Let's start with the surface the binder covers. The target was a phage tail protein from the Klebsiella/Raoultella group, and the binder was an antibody Fv, a heavy and a light variable domain. At one end of the site lay target K8, a positive charge facing the light chain. At the other end the heavy chain met a helix carrying acids E83 and E86 and greasy L84 and L88, beside a strand running L66, P67, F68, V69. So one binder had to satisfy charge, grease and exposed backbone. Nothing here was made or assayed: the structures are computed, and every binding effect is a prediction.

Target sequence: MSFTIKKKVTPIKVYHTLQGAAIAGDSEEISVVYEVTSILSLSDLVGVAEYTVTPEGAAMSGRGELPFVYSGTGNPLEEAEKELKEGLL
Starting binder: VH: QVQLQQSGPGLVKPSQTLSLTCAISGDSIISSSRYWNWIRQSPSRGLEWLGRIHYRFSEQNDYALSVKSRITINPDTSKNQFSLQLNSVTPEDTAVYYCARSRRFGGSYFDIWGQGTLVTVSS VL: DIQMTQSPSSLSASVGDRVTITCRASQTIHDELAWYQQKPGKAPKLLIYAANDLQSGVPSRFSGSGSGTDFTLTISSLQPEDFATYYCQQGDRGRTFGQGTKVEIK

Modelled complex:
Amino acid sequence: MSFTIKKKVTPIKVYHTLQGAAIAGDSEEISVVYEVTSILSLSDLVGVAEYTVTPEGAAMSGRGELPFVYSGTGNPLEEAEKELKEGLL
Amino acid sequence: QVQLQQSGPGLVKPSQTLSLTCAISGDSIISSSRYWNWIRQSPSRGLEWLGRIHYRFSEQNDYALSVKSRITINPDTSKNQFSLQLNSVTPEDTAVYYCARSRRFGGSYFDIWGQGTLVTVSS
Amino acid sequence: DIQMTQSPSSLSASVGDRVTITCRASQTIHDELAWYQQKPGKAPKLLIYAANDLQSGVPSRFSGSGSGTDFTLTISSLQPEDFATYYCQQGDRGRTFGQGTKVEIK
Repeated sequence: MSFTIKKKVTPIKVYHTLQGAAIAGDSEEISVVYEVTSILSLSDLVGVAEYTVTPEGAAMSGRGELPFVYSGTGNPLEEAEKELKEGLL
Repeated sequence: QVQLQQSGPGLVKPSQTLSLTCAISGDSIISSSRYWNWIRQSPSRGLEWLGRIHYRFSEQNDYALSVKSRITINPDTSKNQFSLQLNSVTPEDTAVYYCARSRRFGGSYFDIWGQGTLVTVSS
Repeated sequence: DIQMTQSPSSLSASVGDRVTITCRASQTIHDELAWYQQKPGKAPKLLIYAANDLQSGVPSRFSGSGSGTDFTLTISSLQPEDFATYYCQQGDRGRTFGQGTKVEIK
């Protein structure tokens, strides 16, 4: 399961054919999809989840890891997603 | 609706320990999506972030280098509070001390502040 | 260590004026910049985060712009309650504040 938020970001334009010269682009508002993809570890009510971050139109997703507190019952993927969403707001 | 209420003595002698407490209402310290911070303000140094904690993941705690050797920030989950202890104070530690809330992910921004406590370090 | 420099240190303005305050970072902080308002005897109040995001409950006459190293806070039409000191703060690497800009009545 995933959730979407709108974020204001400032991209960096990288010009590969100019030996990687870069300039900051303008600030823009984009939709970003967050998805918790797996539980990497879960022990003693402490877990680590893996998640992806996908800006609208992205060719590749970013990836991150999330330490989270598990209640001990229910789906740990859903609990990790809730913690990620709340921690971004 | 969310409020941070500070308490603690306003006068501390040099070489002693400064101790302050921040009580949280309208939110919970065990909200795993938050960091709990201390910031101070003085005429000579301006606003200065001191440190932050997570109530459960102590490896995510972080402290300003200028105070790292003297500072302790602890949660008290039973009282919905967190504390500041700053050891071996000097007159240079005279400031208004604020507790503040920040979100766990994204940039470090302080959206809720305590009322401030003037702490004077003087003989 | 990222230094934050505000300009000007103080300014005088009248109600209704457009007010602009600038903040410069010593290194790129991307868009990880906040603006705070502080009145005497009060805690700072968050106005703008992420360079140009308006905090909930903050009047729309406040706006932020910029990225990288140069940032601007704008008050489109100054109100009597806006006379205060304004601080920028970077949250990218560490948490450093500017020295403040005092906005005074002319």

Binder residues are numbered straight along each chain, not by an antibody scheme. In the starting model, heavy F105 sat among L66, L84, G87 and L88, heavy R104 paired with E83, heavy F57 covered V46 and P67 to V69, and light D53 formed a salt bridge with K8.

The first mutant carried heavy S32→G + heavy R34→T, both in CDR-H1. It was predicted neutral for binding, so the starting design stayed in place. Before, S32 hydrogen-bonded to target E83, and R34 reached the backbone of E86 and L89. Afterwards G32 only grazed E83 and T34 held nothing steadily. Heavy R103's bond to the L88 backbone and light D53's salt bridge with K8 went too. The contacts don't explain why so many losses cost so little.

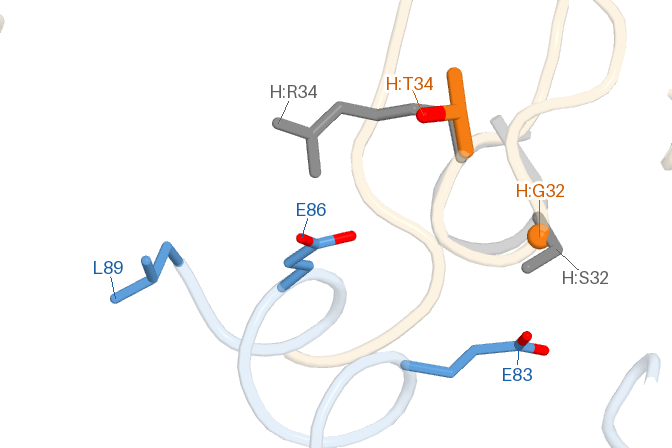
Heavy S32→G and R34→T near target E83, E86 and L89, with the old side chains in gray, the new ones in orange and the target's residues in blue. The close-ups each come from a single predicted structure, whose polar contacts are dashed; only those that persist from model to model count as bonds in the text.

The next mutant combined heavy S33→D (CDR-H1), F57→L (CDR-H2), and R104→I and F105→Y (both CDR-H3). Incorporating these four mutations was predicted to reduce affinity, and the starting design was kept. S33 had rested against E86, F57 had covered the V46 and P67–V69 patch, R104 had paired with E83, and F105 had filled the greasy pocket. The model could not settle on a reliable placement for the mutant, so there are no new contacts to read. One plausible factor is that isoleucine has no charge to offer E83, but the four changes can't be separated.

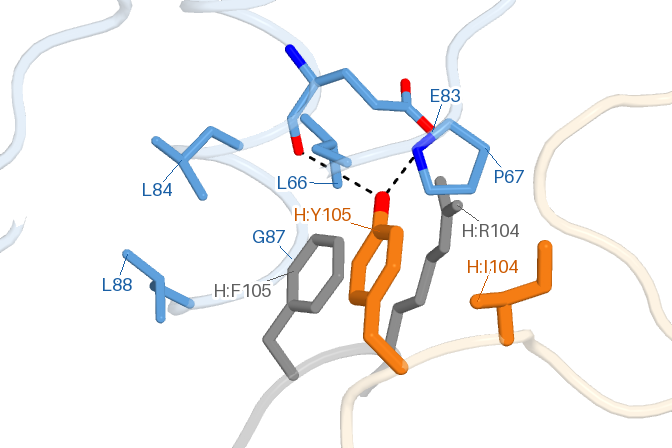
Heavy R104→I and F105→Y near target L66, P67, E83, L84, G87 and L88.

Next came a single mutation in CDR-L2, light D53→N. Relative to the starting design, this mutant was predicted to bind better, and it became the best design so far. D53 had lain against target K8 and made a salt bridge with it. N53 stayed against K8, but its side chain now hydrogen-bonded to the K8 backbone. My inference is that this polar bond more than repaid the lost charge pair. Opposite charges are not automatically the best answer to a lysine.

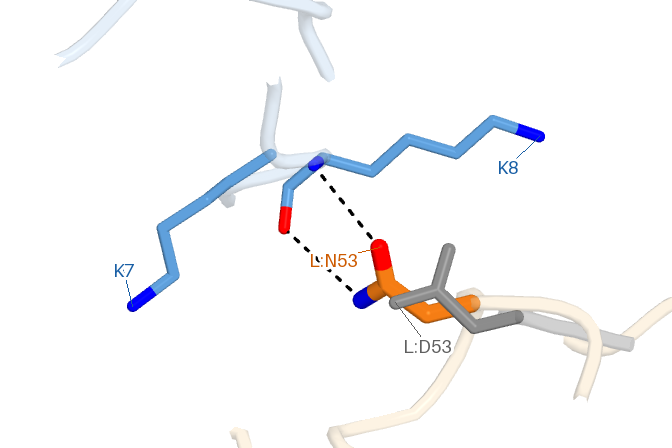
Light D53→N beside target K7 and K8.

We then looked at heavy F105→L in CDR-H3 + light A50→D in CDR-L2. For this binder, the pair was predicted to help binding, and it became the best design so far. L105 kept everything F105 had: contact with L66, L84, G87 and L88, and the backbone-to-backbone hydrogen bond with G87. Position 50 touched nothing steadily before or after, while heavy R103 now lay against L89. A compact greasy leucine plausibly suits a pocket lined with leucines, but the two mutations came together, so neither can claim the gain.

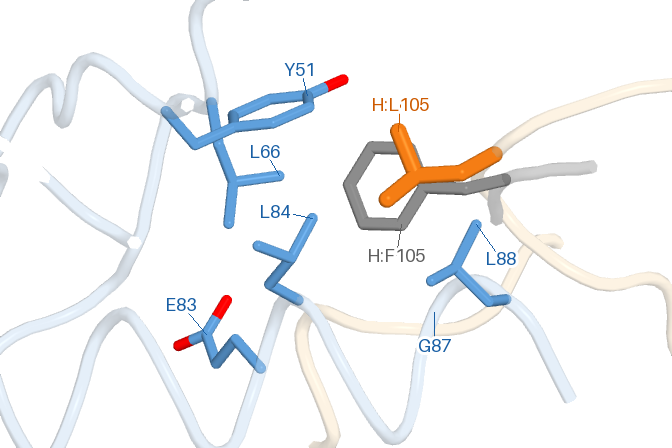
Heavy F105→L among target Y51, L66, E83, L84, G87 and L88.

Back in CDR-H1, the mutation was heavy S33→G. Binding to the target was what we examined for this mutant, and the predicted result was parity with the best design so far, which stayed as it was. S33 had rested against E86; G33, with no side chain, made only slight contact with E83, E86 and G87. Neighboring S32 moved against E83, while R103 lost its contact with L89. The serine side chain apparently contributed little, and the small gains and losses may have cancelled.

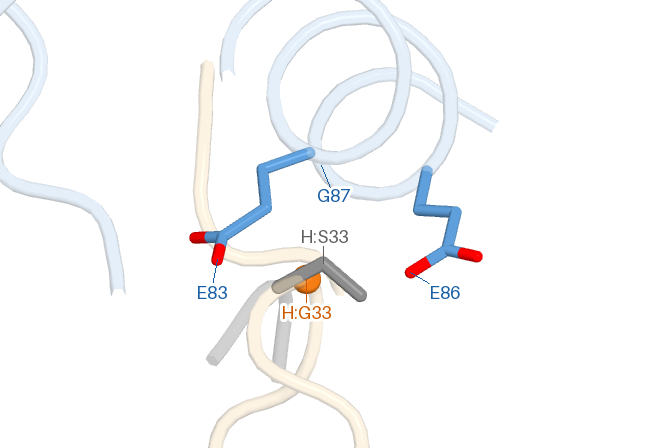
Heavy S33→G near target E83, E86 and G87.

A two-part change was made to the binder: heavy S33→G again, now + light H30→F in CDR-L1. The predicted outcome for binding was no change, and the best design so far was kept. On the heavy side the picture repeated: a faint touch on E86 and G87 from G33, S32 against E83, and R103 away from L89. On the light side, H30 had held nothing steadily, whereas F30 lay against target I12. An aromatic ring against isoleucine is sensible greasy contact, yet it bought no predicted gain here.

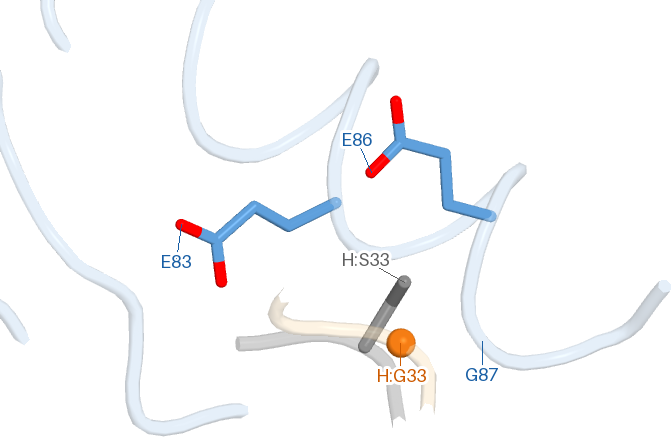
Heavy S33→G, from the mutant that also carries light H30→F, near target E83, E86 and G87.

The light-chain half was then taken alone: light H30→F. This mutation was predicted neutral for binding, and the best design so far did not change. This time F30 had no steady target contact, just like H30 before it. With nothing gained and nothing lost at that position, parity is what one would expect.

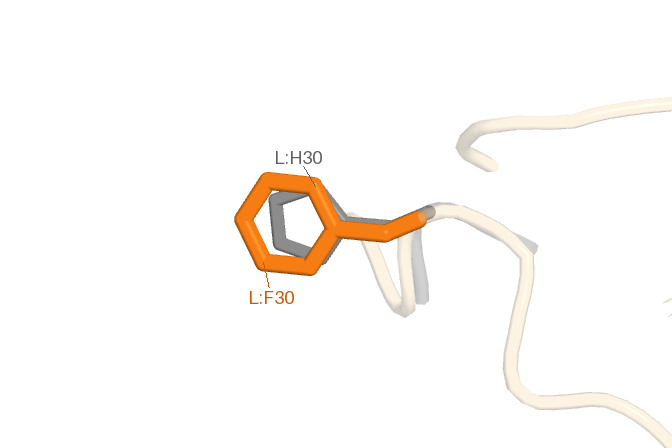
Light H30→F in CDR-L1, with no target residue close enough to be drawn.

On to the tip of CDR-H3, with heavy R104→G. Incorporating this mutation was predicted to reduce affinity by a large margin, so it was not carried forward. R104 had made a salt bridge with E83, a side-chain hydrogen bond to the P67 backbone, and a backbone-to-backbone bond with G87. G104 kept only the last. Nearby, L105 lost its contact with L66 and its own bond to G87, and R103 lost its bond to the L88 backbone. The likely reason is plain: glycine has neither the charge for E83 nor the reach for P67.

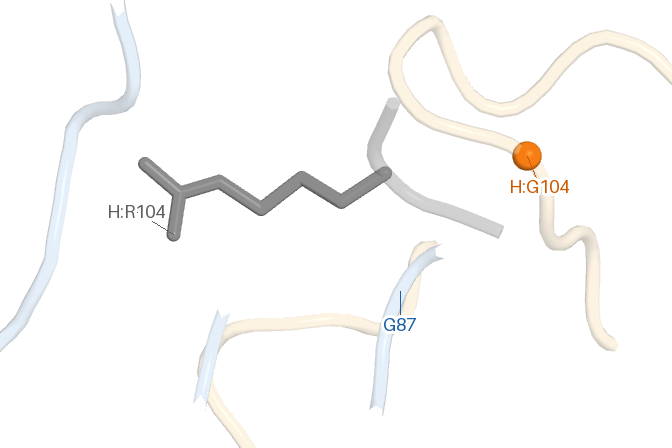
Heavy R104→G near target G87, with the old binder laid onto the new pose.

Its neighbor followed, as heavy L105→S. Relative to the best design so far, this mutant was predicted to bind far worse, and it was dropped. L105 had touched L66, L84, G87 and L88. S105 kept the backbone bond with G87 but touched only L88, and R104 lost its own backbone bond to G87. The inference is about size and polarity: a small polar serine can't fill a pocket that leucine filled with grease.

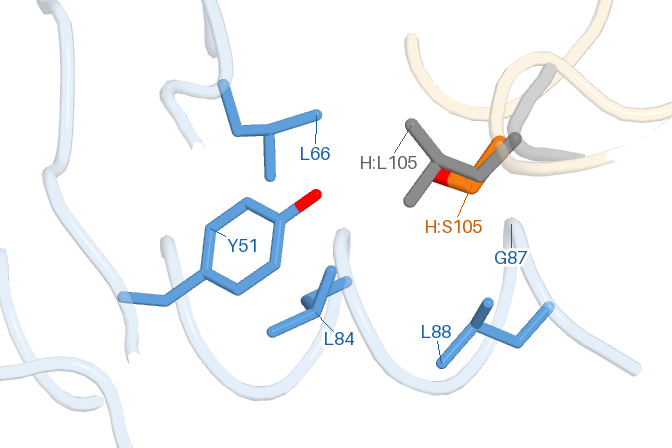
Heavy L105→S among target Y51, L66, L84, G87 and L88.

A broader mutant combined heavy Y55→M + heavy Q60→Y in CDR-H2 with light D31→Y in CDR-L1 and light N53→E in CDR-L2. For this binder, the set was predicted to hinder binding badly, and the best design so far stayed. Y31 gained contacts, lying against K8 and hydrogen-bonding to T10 and S27. But E53 lost N53's hold on K8, light N52 lost its bond to S27, and light S67 came away from T10. M55 lost a slight touch on V69, and Y60 still just brushed P67. The lost polar contacts around K8 may matter most, though four mutations moved at once.

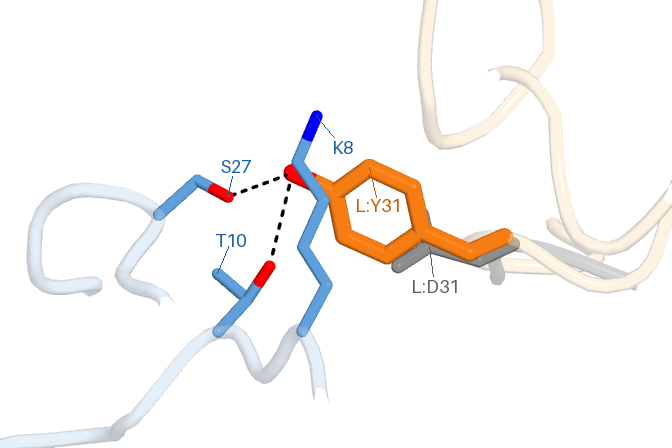
Light D31→Y near target K8, T10 and S27, with the old binder laid onto the new pose.

Position 33 came up again, as heavy S33→A in CDR-H1. Binding to the target was examined for this mutant, and the predicted result was parity with the best design so far, which was kept. A33 rested against E86 just as S33 had. Only a hydroxyl was removed, and it had made no hydrogen bond to the target, so little change is reasonable.

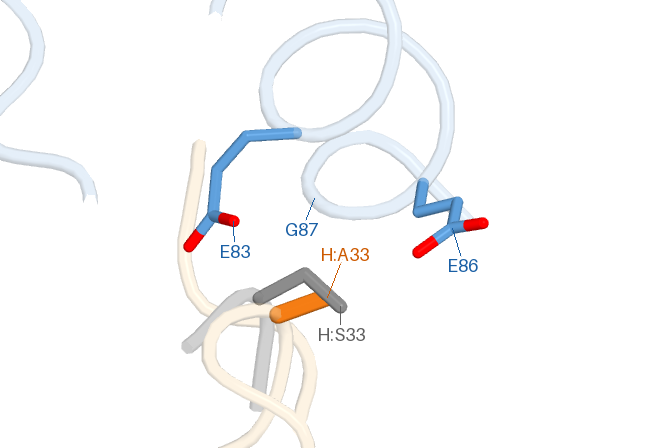
Heavy S33→A near target E83, E86 and G87.

Four changes were then made to the heavy chain: S31→N + S32→Q in CDR-H1, F57→Y in CDR-H2 and R104→S in CDR-H3. The predicted outcome for binding was a steep decline, and none were kept. Q32 reached further than S32, contacting V69 and E83 and bonding to the V69 backbone. N31 lost a light touch on E86. Y57 kept only P67 out of F57's four neighbors, and S104 merely brushed G87. Losing the arginine's charge opposite E83 fits the decline, but the set can't be split.

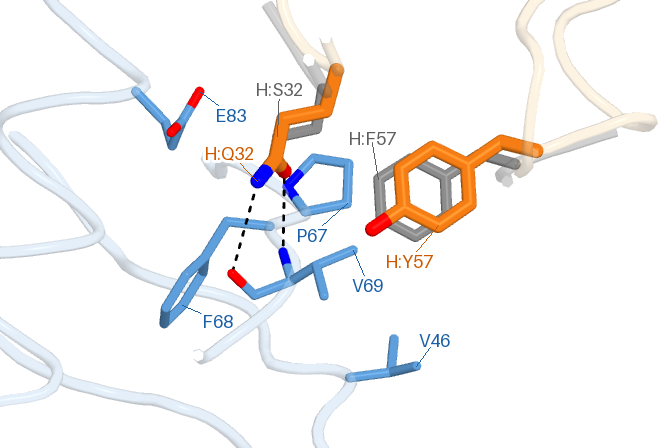
Heavy S32→Q and F57→Y near target V46, P67, F68, V69 and E83.

The next mutant joined heavy S33→G (CDR-H1) + heavy Q60→L (CDR-H2) + light H30→F (CDR-L1) + light N52→S (CDR-L2). It was predicted favorable for binding and became the best design so far. F30 lay against I12. N52 had bonded to S27 and rested against K8; S52 stayed against K8 and added a hydrogen bond from its own backbone. Light D31 now lay against T10, light S67 bonded to the P11 backbone, and heavy S32 touched E83. L60 lost only a faint contact with P67. S33→G and H30→F had been neutral before, alone and paired, so the gain probably needed Q60→L, N52→S or the combination.

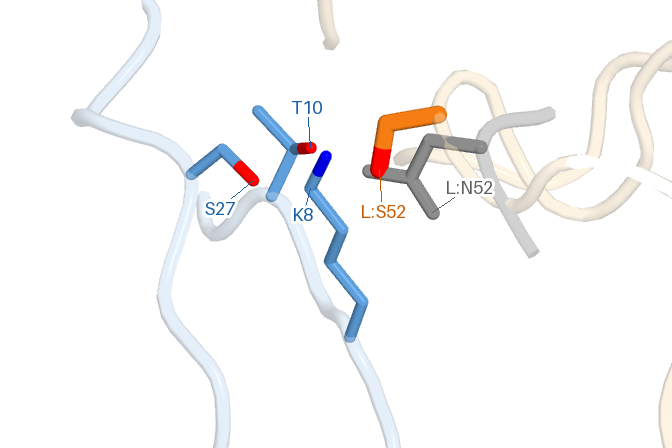
Light N52→S near target K8, T10 and S27.

Heavy R103→K in CDR-H3 kept the charge and changed the shape. Incorporating it was predicted not to alter affinity, and the best design so far stayed. R103 had only skimmed G87, L88 and L89; K103 lay more firmly against L89. Both are long and positively charged, which may be why the swap was tolerated.

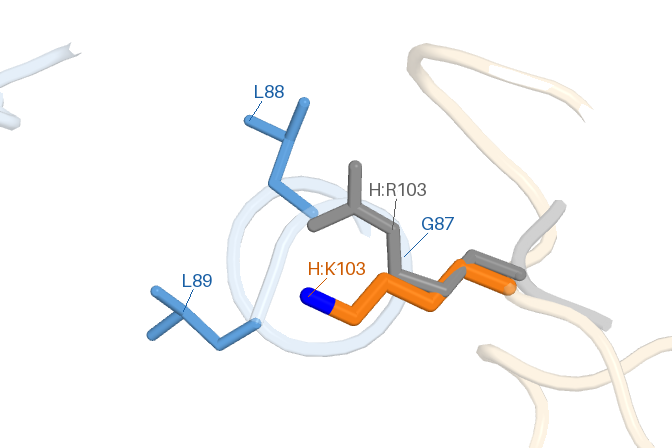
Heavy R103→K near target G87, L88 and L89.

In CDR-L2, the mutation was light S52→K. Relative to the best design so far, this mutant was predicted to bind far worse, and S52 was retained. K52 still lay against K8 and gained a hydrogen bond to T10, but the backbone bond to K8 vanished, as did D31's contact with T10 and S67's bond to P11. The simplest inference is charge: a lysine was placed against a lysine.

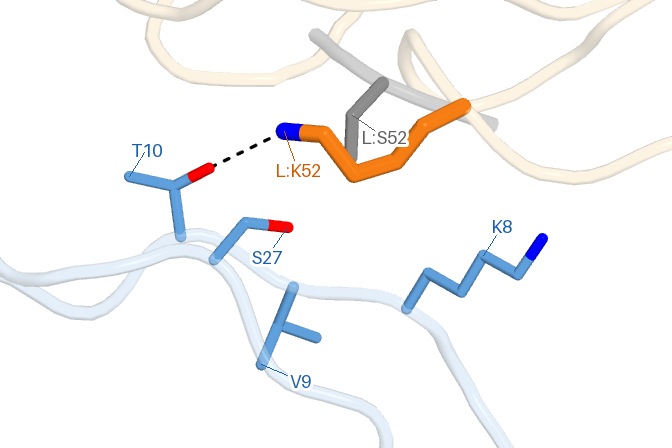
Light S52→K near target K8, V9, T10 and S27.

Next, the heavy chain took S32→A in CDR-H1, Y55→L + E59→S in CDR-H2, and G106→I in CDR-H3. For this binder, the set was predicted to hinder binding severely, and it was not carried forward. S32 had bonded to E83, Y55 and E59 had lightly touched V69 and P67, and G106 had touched nothing steadily. The mutant's placement on the target was too uncertain to read. Isoleucine is far bulkier than glycine, which might disturb the loop, but no one mutation can be blamed.

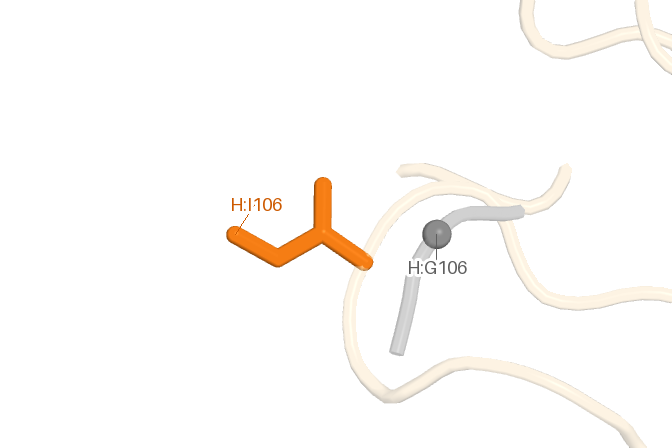
Heavy G106→I laid onto the earlier design's pose, with no target residue close enough to be drawn.

Two of those positions returned in a different form, heavy Y55→H + heavy G106→A. Binding to the target was examined for this mutant, and the predicted result was a large loss relative to the best design so far, which again stayed. Y55 had only a slight contact with V69 and G106 had no steady one. Again no trustworthy pose emerged, and the earlier contacts don't account for so large a drop.

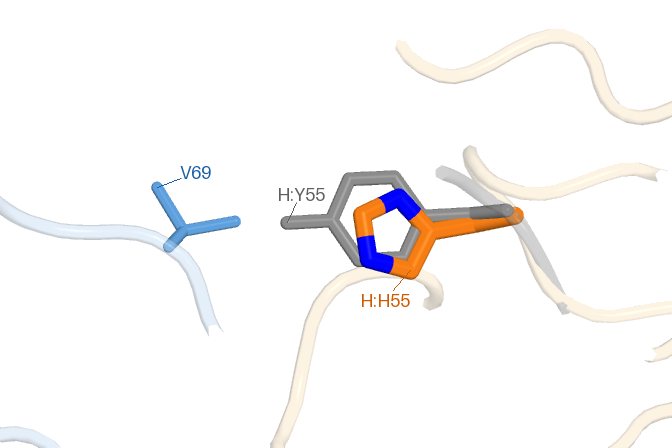
Heavy Y55→H near target V69, laid onto the earlier design's pose.

The overall best was therefore the mutant that brought in light S52. It carried heavy S33→G, Q60→L and F105→L with light H30→F, A50→D, N52→S and D53→N, and it was predicted to bind far better than the starting design.

Final binder: VH: QVQLQQSGPGLVKPSQTLSLTCAISGDSIISSGRYWNWIRQSPSRGLEWLGRIHYRFSELNDYALSVKSRITINPDTSKNQFSLQLNSVTPEDTAVYYCARSRRLGGSYFDIWGQGTLVTVSS VL: DIQMTQSPSSLSASVGDRVTITCRASQTIFDELAWYQQKPGKAPKLLIYDASNLQSGVPSRFSGSGSGTDFTLTISSLQPEDFATYYCQQGDRGRTFGQGTKVEIK

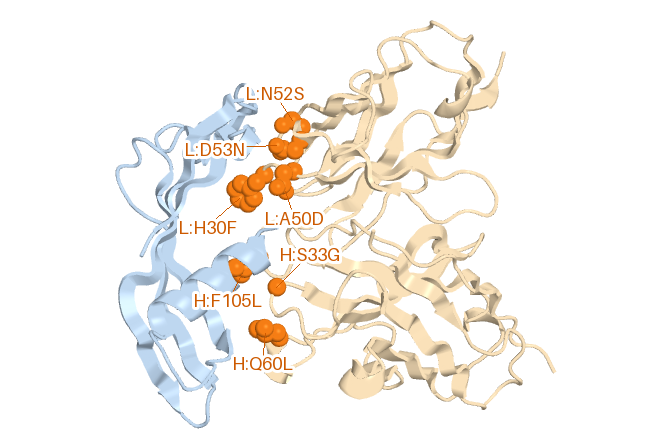
The whole final complex, with the target in pale blue, the binder in pale orange and the side chains that differ from the start as orange spheres.

So what does this target want, as far as the predictions go? They favor a long, positive arginine at heavy 104, facing E83 and reaching the P67 backbone; glycine alone was very costly, and both sets that removed the arginine also did poorly. Beside it, heavy 105 wants a greasy side chain among L66, L84 and L88. Leucine served well, though it arrived with another mutation, and serine failed clearly in the predictions. Heavy F57 covers V46 and P67–V69 and looks worth keeping, but it was only ever changed in company.

Around K8, the predictions favor small, uncharged polar residues: asparagine at light 53, and serine at light 52, though that serine arrived with three other mutations. Lysine at 52 should be avoided. Glutamate at 53 appeared only in a poor combination. Light F30 can meet I12, but was neutral by itself. Heavy 33 tolerated serine, alanine or glycine, and heavy 103 took arginine or lysine. Be wary of changing heavy Y55 and G106 together: both sets that did so fared badly, for reasons the contacts don't reveal.